# A nanobody against a DUF2283 domain-containing protein from Archaea

Target, a DUF2283 domain-containing protein from Archaea: MEATVENVDKLDVAYDKQRDVLYISFGEPREADESKLTENDIVVRYRHGKVVGLTIISFSKRLPPEH

Starting binder, a nanobody, numbered sequentially along the chain: QVQLAETGGGLVQPGGARTLSCAASESDENIYMMGWYRQAPGKPRELVAEITVAGYIDYGDSLKGRFTISRDNAANTVNLQMNNLAPEDTALYYCNAKAVRPDSTYDYWGQGTQVTVSS

Modelled complex:
């Protein structure tokens, strides 16, 4: 899987605890014009064909269990 | 817009079984979570079961392993198998679907289907 990703040195990360969703933006947050949900519960957000962010569904369930 | 079509409710005797089904209408939206909530009279709505596209499942605490949820991602359909039903399972059962849009998320709810467990 290859896509153009820019601004990887400027990540914006926000976690919505109530929905258990982690938002990752590459660089300055921008409006997305397209999104695709992968089979792994990851949403890829695009603007003009370039990846601008990821939305990680069920984030806490991806972490190792507490001990 | 997503519309949810619920089927499978009705009257059942204690110890019986019932399968609820919910189908989401075709849309451009990416539905990442589908599941069931229920509400008995005088009580708050509670989670019964929910499942993601990848197959992560969450069950409500009060079910004691009697319910099983499954999902058909291609059809956006979720099924809830309910076994060994008891009067405390009597409630209005709501299908829920959570969709992700490019810059937002949105919940859709069915009208609810009644399951009544009576001796």
């Amino acid at each position: 899987m290859e896509a153009t990703v820019e601004n990887v040195d400027k990540l914006d990360v926000a976690y919505d605890k109530q929905r258990d969703v982690l938002y990752i933006s590459f660089g300055e947050p921008r409006e997305a014009d397209e999104s695709k949900l992968t089979e792994n519960d990851i949403v890829v957000r695009y603007r003009h064909g370039k990846v601008v962010g990821l939305t990680i569904i069920s984030f806490s369930k991806r972490l190792p269990p507490e001990h | 817009q997503v519309q949810l079509a619920e089927t499978g409710g009705g009257l059942v005797q204690p110890g019986g079984a019932r399968t609820l089904s919910c189908a989401a209408s075709e849309s451009d939206e990416n539905i990442y979570m589908m599941g069931w909530y229920r509400q008995a009279p005088g009580k708050p709505r509670e989670l019964v079961a929910e499942i993601t596209v990848a197959g992560y499942i969450d069950y409500g605490d009060s079910l004691k392993g009697r319910f099983t949820i499954s999902r058909d991602n291609a059809a956006n359909t979720v099924n809830l198998q309910m076994n060994n039903l008891a009067p405390e399972d009597t409630a209005l059962y709501y299908c829920n679907a959570k969709a992700v849009r490019p810059d937002s998320t949105y919940d859709y709810w069915g009208q609810g289907t009644q399951v009544t467990v009576s001796s």

Every structure and every binding outcome described here came from computational prediction; none was measured in a laboratory.

## The second loop of the binder

The first variant carried two changes in the binder's second loop (CDR2), p.Thr52Tyr and p.Tyr56Pro. The model could not place the starting design on the target with any confidence, so what Thr52 and Tyr56 touched was unknown. If p.Thr52Tyr and p.Tyr56Pro were made together, binding to the target would probably be compromised, the prediction said. The variant had no trustworthy pose either, so the contacts could not explain the drop. The starting design remained the template.

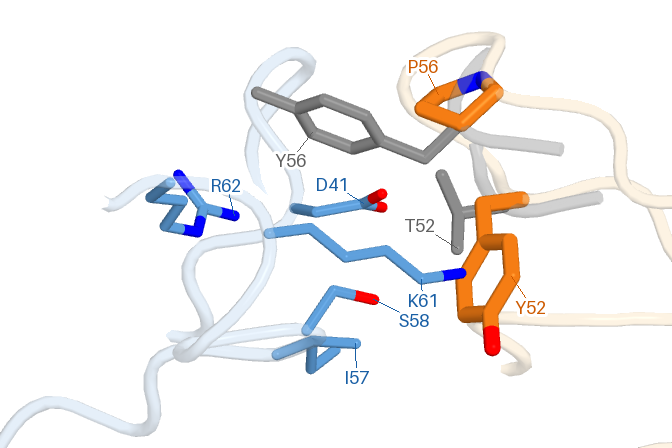
Close-up of p.Thr52Tyr and p.Tyr56Pro beside target residues Asp41, Ile57 and Lys61, with the old side chains gray, the new ones orange and the target's residues blue. Each close-up shows one of several predicted models, with close polar atoms joined by dashes; the text follows the consensus of the predictions, so the two can differ.

The next variant stayed in that loop with p.Val53Phe and p.Tyr56Leu, again from a template whose contacts were unknown. Assessed together, p.Val53Phe and p.Tyr56Leu gave a binder predicted to outperform the template. Now there was a pose to read. Binder Phe53 lay against target Leu37, Thr38 and Glu39, and its backbone hydrogen-bonded to Asp41. Leu56 rested on Lys61. A large aromatic side chain probably covered the strand around Leu37 well, though the pair could not be separated. Both changes entered the template.

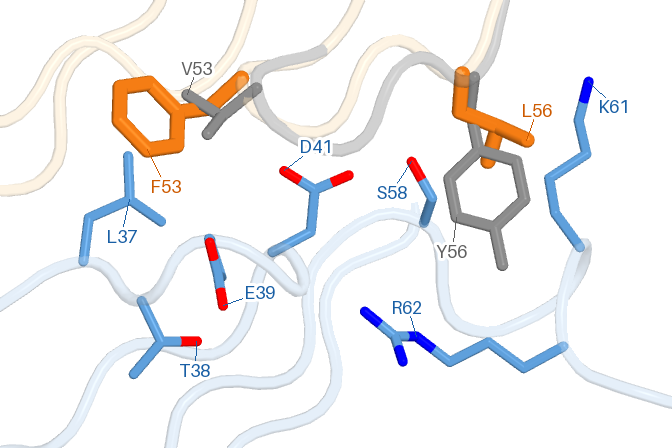
Close-up of p.Val53Phe and p.Tyr56Leu with target residues Leu37, Thr38, Glu39, Asp41 and Lys61.

## The third loop and the patch around Arg19

Attention moved to the third loop (CDR3) with p.Lys98Arg. Lys98 had no lasting contact with the target. Mutation: p.Lys98Arg | predicted binding call: unchanged relative to the template. Arg98 made no lasting contact either, and the binder's Thr52 lost its packing against Asp41. One positive charge had replaced another away from the target, which would fit the flat result. The template kept Lys98.

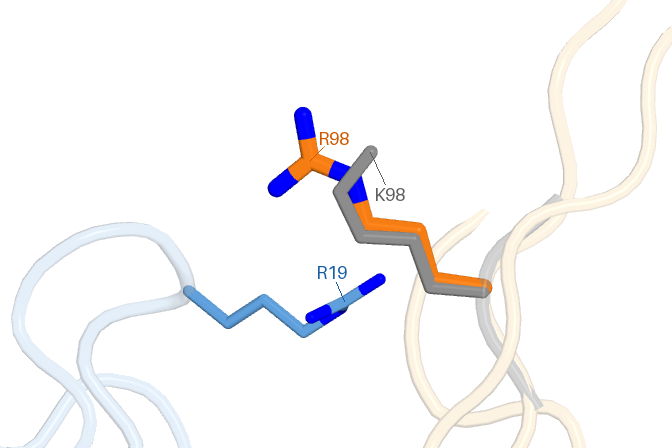
Close-up of p.Lys98Arg, with target residue Arg19.

Then came p.Asp28Ile, in the first loop (CDR1), with p.Thr105Trp, in the third. Asp28 had touched nothing steadily; Thr105 had hydrogen-bonded to target Arg19 and sat against it. The predicted affinity of this double variant, set against the template, came out ahead. Trp105 spread over Arg19, Val21, Tyr23, Thr55 and Ile57 and hydrogen-bonded to Tyr23, while Ile28 still made no steady contact. Elsewhere, Asn30 gained a hydrogen bond to the backbone of Leu37, and binder Asp103 no longer sat close to the like-charged Glu31. The broad aromatic surface of tryptophan was a likely contributor, but no variant tested the two changes apart. Both were carried forward.

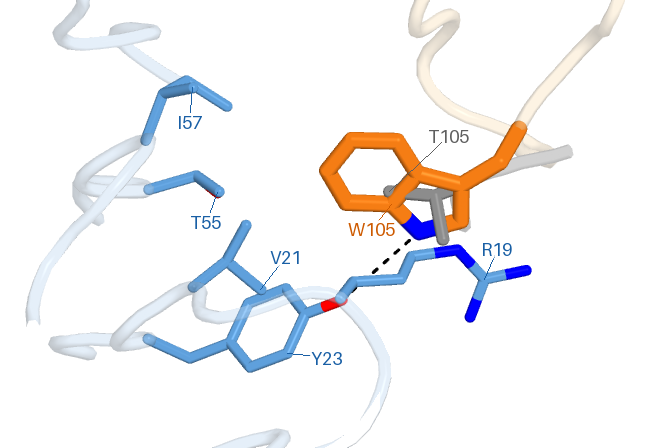
Close-up of p.Thr105Trp with target residues Arg19, Val21, Tyr23, Thr55 and Ile57.

## Between the second and third loops

Back in the second loop, one variant combined p.Thr52Leu with p.Phe53Val. Thr52 had hydrogen-bonded to target Asp41, and Phe53 had covered Leu37, Thr38 and Glu39. With p.Thr52Leu and p.Phe53Val applied, binding to the target was presumably reduced. Leu52 still lay against Asp41 but had lost the hydrogen bond, and Val53 no longer reached Thr38. Trp105 also let go of Ile57. A nonpolar side chain facing an acid and a smaller one on the strand could each have cost something; the pair left that open. The template did not change.

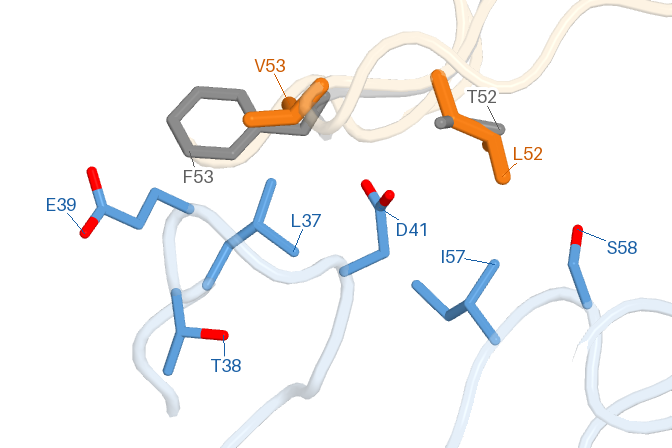
Close-up of p.Thr52Leu and p.Phe53Val with target residues Leu37, Thr38, Glu39 and Asp41.

In the third loop, p.Arg101Asn replaced a long, charged residue that had only grazed target Ser35. It would seem, from the prediction, that p.Arg101Asn left affinity for the target higher. Asn101 itself also only grazed Ser35. The differences lay next door: the backbone of Pro102 hydrogen-bonded to Ser35, and the side chain of Asp103 hydrogen-bonded to the backbone of Ala32 and settled against it. A salt bridge between binder Asp58 and target Lys61 disappeared. The smaller, uncharged asparagine may have let its neighbors sit closer. This change joined the template.

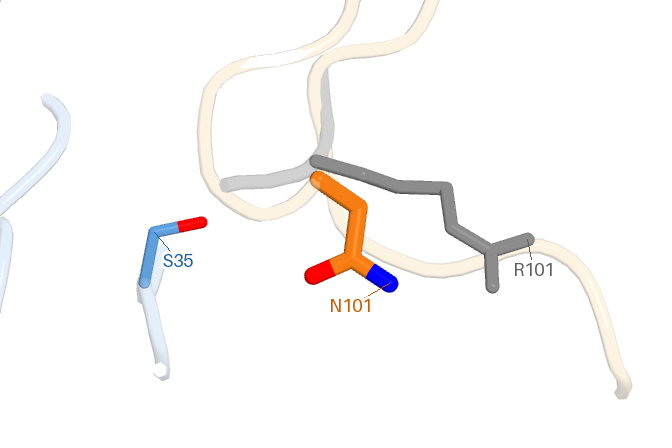
Close-up of p.Arg101Asn with target residue Ser35.

The following variant paired p.Phe53Tyr with p.Trp105Asn. Phe53 had covered Leu37, Thr38 and Glu39, and Trp105 had spanned the patch from Arg19 to Ile57. If p.Phe53Tyr and p.Trp105Asn were made, binding would probably be badly compromised, according to the model. Tyr53 kept every contact of Phe53. Asn105 kept only Arg19 and the hydrogen bond to Tyr23, even as binder Asp107 formed a new salt bridge with Arg19. The lost aromatic surface looked the likelier cause, but this variant alone could not prove it. The template stood.

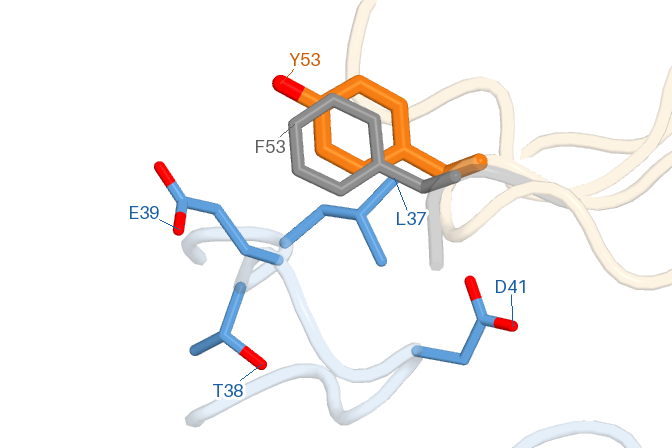
Close-up of p.Phe53Tyr with target residues Leu37, Thr38, Glu39 and Asp41.

Next, p.Leu56Glu was combined with p.Asn101Arg, which restored the earlier arginine. Leu56 had rested on Lys61, and Asn101 had grazed Ser35. Assessed together, p.Leu56Glu and p.Asn101Arg gave a binder predicted to underperform the template by a wide margin. Glu56 ended up near Asp41, not Lys61. Asp58 regained its salt bridge with Lys61, but Pro102 lost its backbone hydrogen bond to Ser35 and Asp103 its packing on Ala32. Placing one acid near another probably hurt, and the returning arginine may have added to it. Neither change was kept.

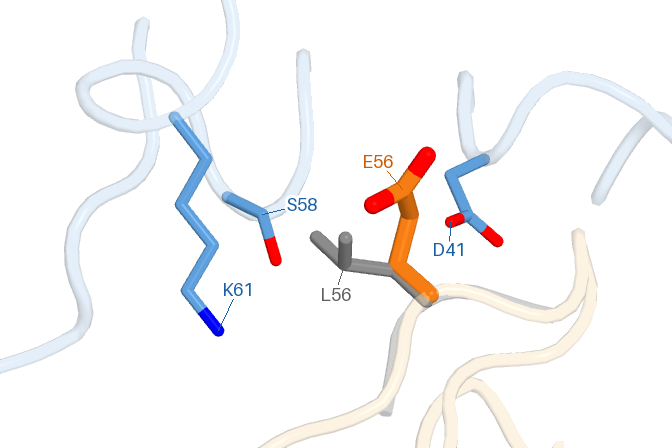
Close-up of p.Leu56Glu with target residues Asp41, Ser58 and Lys61.

## The tight spot at Asn40 and Asp41

A single change, p.Ala54Thr, tested a small residue that had sat against target Asn40 and Asp41, its backbone hydrogen-bonded to Asp41. Mutation: p.Ala54Thr | predicted binding call: strongly weakened relative to the template. Thr54 still touched both residues and hydrogen-bonded to Asp41. However, binder Asn30 lost its hydrogen bonds to Ser35 and its contact with Lys36. The added bulk may have pushed the first loop out of place. Ala54 stayed.

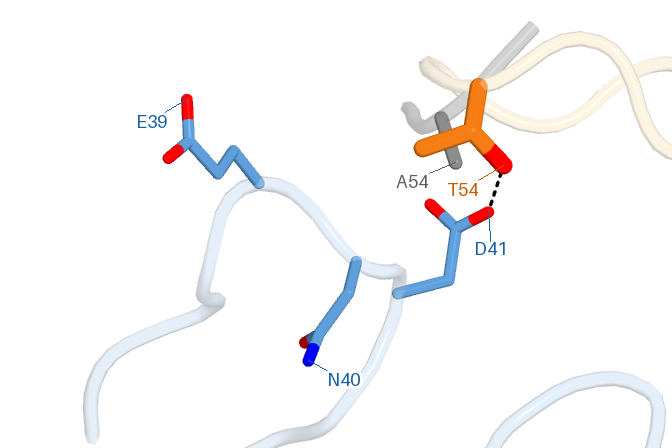
Close-up of p.Ala54Thr with target residues Glu39, Asn40 and Asp41.

Another variant joined p.Tyr32Phe, in the first loop, to p.Phe53Met. Tyr32 had lain against Leu37 and Ile57, and Phe53 against Leu37, Thr38 and Glu39. The predicted affinity of the double variant, set against the template, came out even. Phe32 kept both contacts; Met53 lost only Thr38. Both replacements were still large and nonpolar, which may be why little changed. The template was retained.

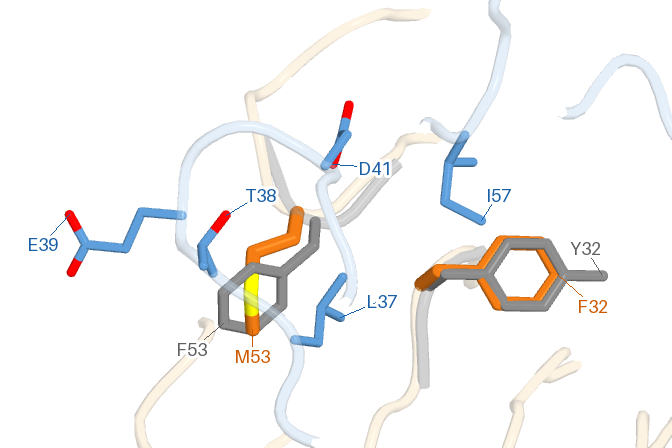
Close-up of p.Tyr32Phe and p.Phe53Met with target residues Leu37, Thr38, Glu39, Asp41 and Ile57.

## The third loop at Ala32 and its surroundings

With p.Asp103Trp, the residue in question had hydrogen-bonded to the backbone of target Ala32 and rested on it. With p.Asp103Trp applied, binding was presumably reduced, and sharply. Trp103 only skimmed Arg30, Glu31, Ala32 and Arg45. Val100 came away from Val43, and Pro102 lost its backbone hydrogen bond to Ser35. A bulky ring in place of a small acid probably disturbed the whole loop. Asp103 remained.

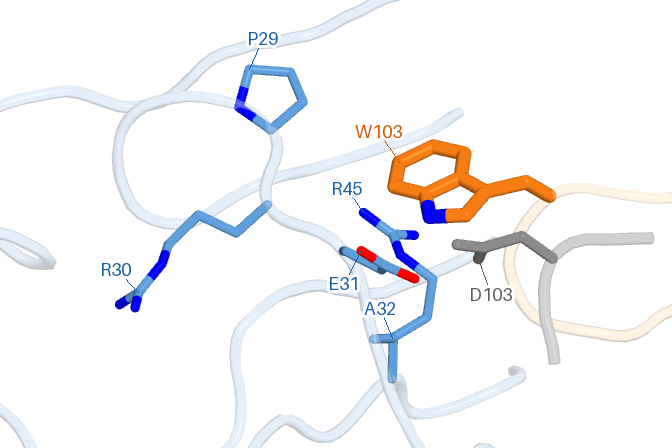
Close-up of p.Asp103Trp with target residues Arg30, Glu31, Ala32 and Arg45.

Position 54 returned with p.Ala54Gly, replacing the alanine that touched Asn40 and Asp41. It would seem, on this prediction, that p.Ala54Gly left affinity where it was. Gly54 lost the side-chain packing but kept the backbone hydrogen bond to Asp41, and Asp58 formed its salt bridge with Lys61. Evidently the methyl group mattered little here. The template kept alanine.

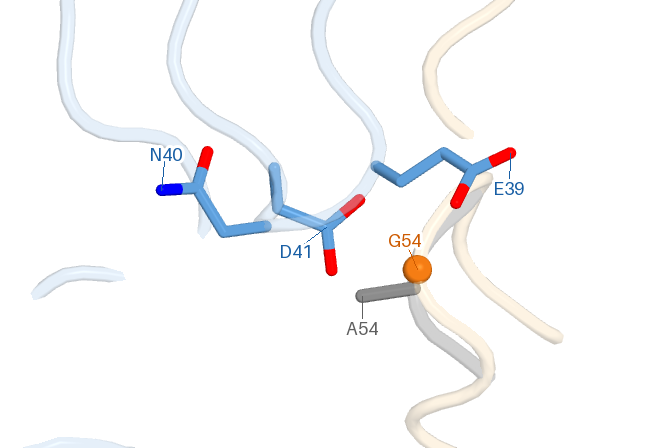
Close-up of p.Ala54Gly with target residues Glu39, Asn40 and Asp41.

Then p.Val100Ile and p.Asp103Ser were made together. Val100 had lain against Val43, and Asp103 had held Ala32. If both were made, binding to the target would probably be compromised, the model indicated. Ile100 kept Val43, whereas Ser103 merely brushed Ala32 and Arg45. Losing the acid's hydrogen bond was the plausible cost, though the pair was not split. The template was unchanged.

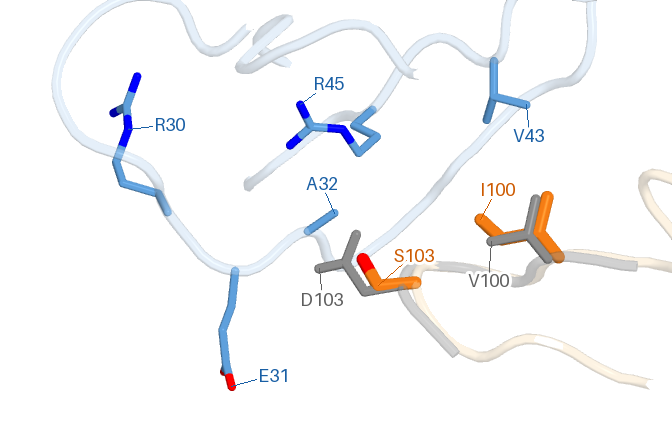
Close-up of p.Val100Ile and p.Asp103Ser with target residues Ala32, Val43 and Arg45.

At position 56, p.Leu56Asn replaced the leucine resting on Lys61. Assessed alone, p.Leu56Asn gave a binder predicted to perform like the template. Asn56 gave up Lys61 and came only loosely near Asp41, while Asp58 bridged to Lys61. An uncharged side chain near that acid was apparently tolerable. Leu56 stayed in place.

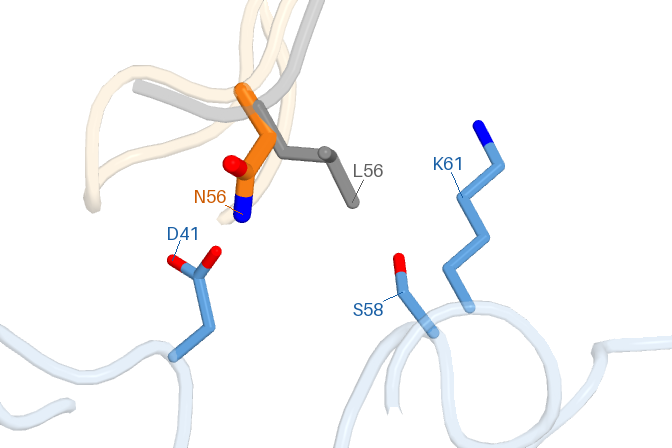
Close-up of p.Leu56Asn with target residues Asp41, Ser58 and Lys61.

Now p.Phe53Tyr was made by itself, on the residue covering Leu37, Thr38 and Glu39. Mutation: p.Phe53Tyr | predicted binding call: unchanged relative to the template. Tyr53 kept all the contacts, as expected of a similar aromatic ring. That also shifted the blame for the earlier p.Phe53Tyr and p.Trp105Asn variant towards the loss of Trp105. The template kept Phe53.

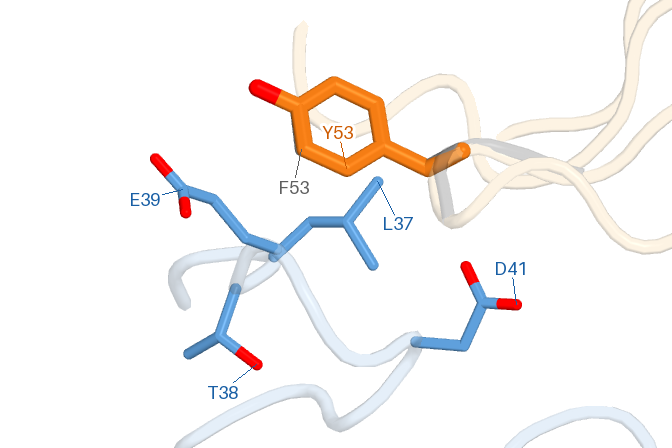
Close-up of p.Phe53Tyr, made alone, with target residues Leu37, Thr38, Glu39 and Asp41.

In p.Pro102Thr, the proline had lain against Ala32, Asp33 and Glu34, with its backbone bonded to Ser35. The predicted affinity of the p.Pro102Thr variant, set against the template, came out behind. Thr102 kept all of those contacts, and Asn101 even gained a hydrogen bond to Ser35. But Val100 lost Val43, and Asp103 lost Ala32. Without proline's ring, the loop may have shifted. Pro102 was kept.

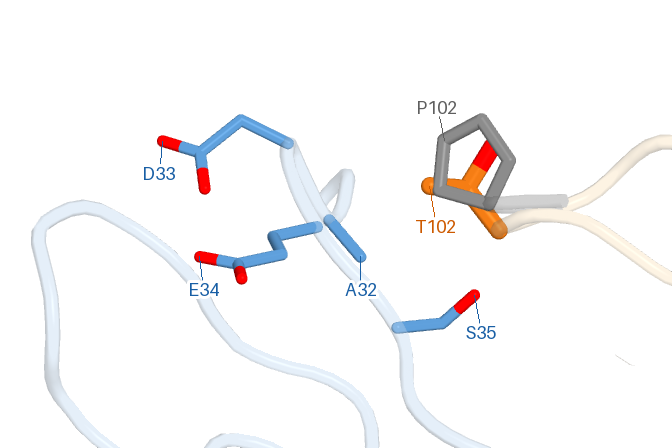
Close-up of p.Pro102Thr with target residues Ala32, Asp33, Glu34 and Ser35.

## Tyr32 in the first loop

One variant combined p.Tyr32Leu with p.Thr52Ser. Tyr32 had lain against Leu37 and Ile57; Thr52 had hydrogen-bonded to Asp41 and packed on it. With both applied, binding was presumably much reduced. Leu32 held its two contacts and Ser52 its hydrogen bond, but Trp105 came off Tyr23 and Thr55. Loss of the aromatic ring at 32 may have left the tryptophan less supported. The template stood.

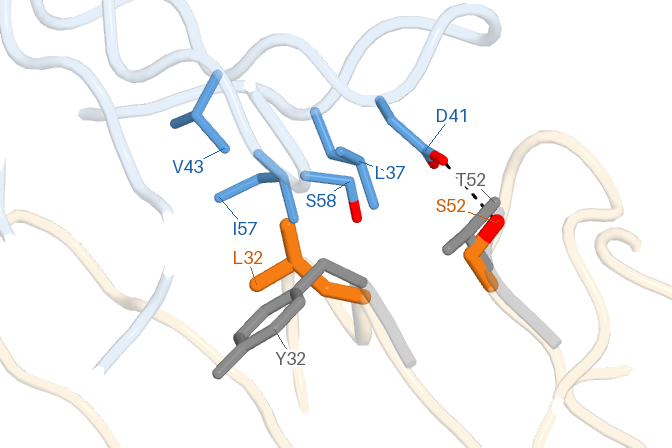
Close-up of p.Tyr32Leu and p.Thr52Ser with target residues Leu37, Asp41 and Ile57.

Finally, p.Tyr32Gly removed that side chain altogether. It would seem, by prediction, that p.Tyr32Gly left affinity lower. Gly32 only skimmed Leu37, Asp41 and Ile57, and Trp105 again lost Tyr23 and Thr55. With almost no side chain left, the nonpolar cover was probably missing. Tyr32 remained.

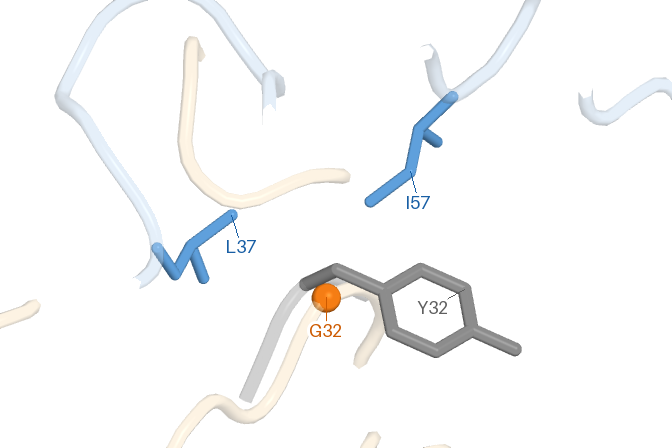
Close-up of p.Tyr32Gly with target residues Leu37 and Ile57.

The best design overall was therefore the template formed by p.Arg101Asn, which also carried p.Asp28Ile, p.Val53Phe, p.Tyr56Leu and p.Thr105Trp. It was predicted to bind far better than the starting design.

Final binder: QVQLAETGGGLVQPGGARTLSCAASESIENIYMMGWYRQAPGKPRELVAEITFAGLIDYGDSLKGRFTISRDNAANTVNLQMNNLAPEDTALYYCNAKAVNPDSWYDYWGQGTQVTVSS

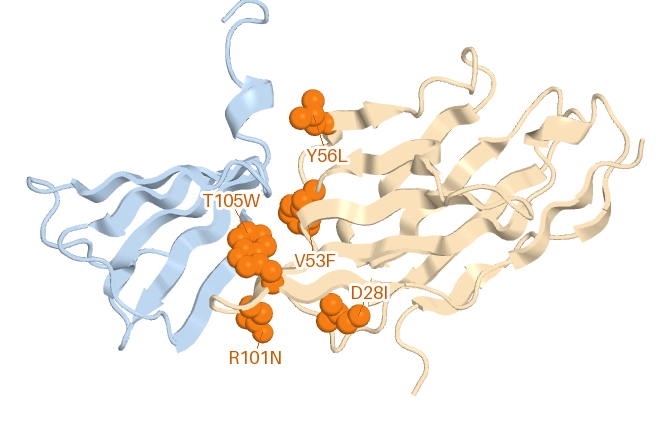
The whole final complex, target pale blue and binder pale orange, with the side chains that differ from the start as orange spheres.

## What this target wants from a binder

The predictions favored broad, mostly nonpolar cover over the target's strands, framed by a few polar contacts. At 105, tryptophan suited the patch from Arg19 to Ile57, and asparagine appeared a poor substitute. At 53, phenylalanine and tyrosine served equally; methionine passed alongside p.Tyr32Phe, while valine was seen losing only with p.Thr52Leu. At 32, an aromatic ring looked best.

Position 54 wanted to be small: alanine or glycine, not threonine. Position 52 favored threonine beside Asp41, although its replacements were only ever tested in pairs. At 56, leucine and asparagine were equivalent, and an acid near Asp41 looked risky.

In the third loop, the predictions favored asparagine over arginine at 101, proline at 102 and aspartate at 103, where tryptophan was clearly unwelcome. The salt bridge from Asp58 to Lys61 was a poor guide, since it appeared in variants that held level and in variants that lost.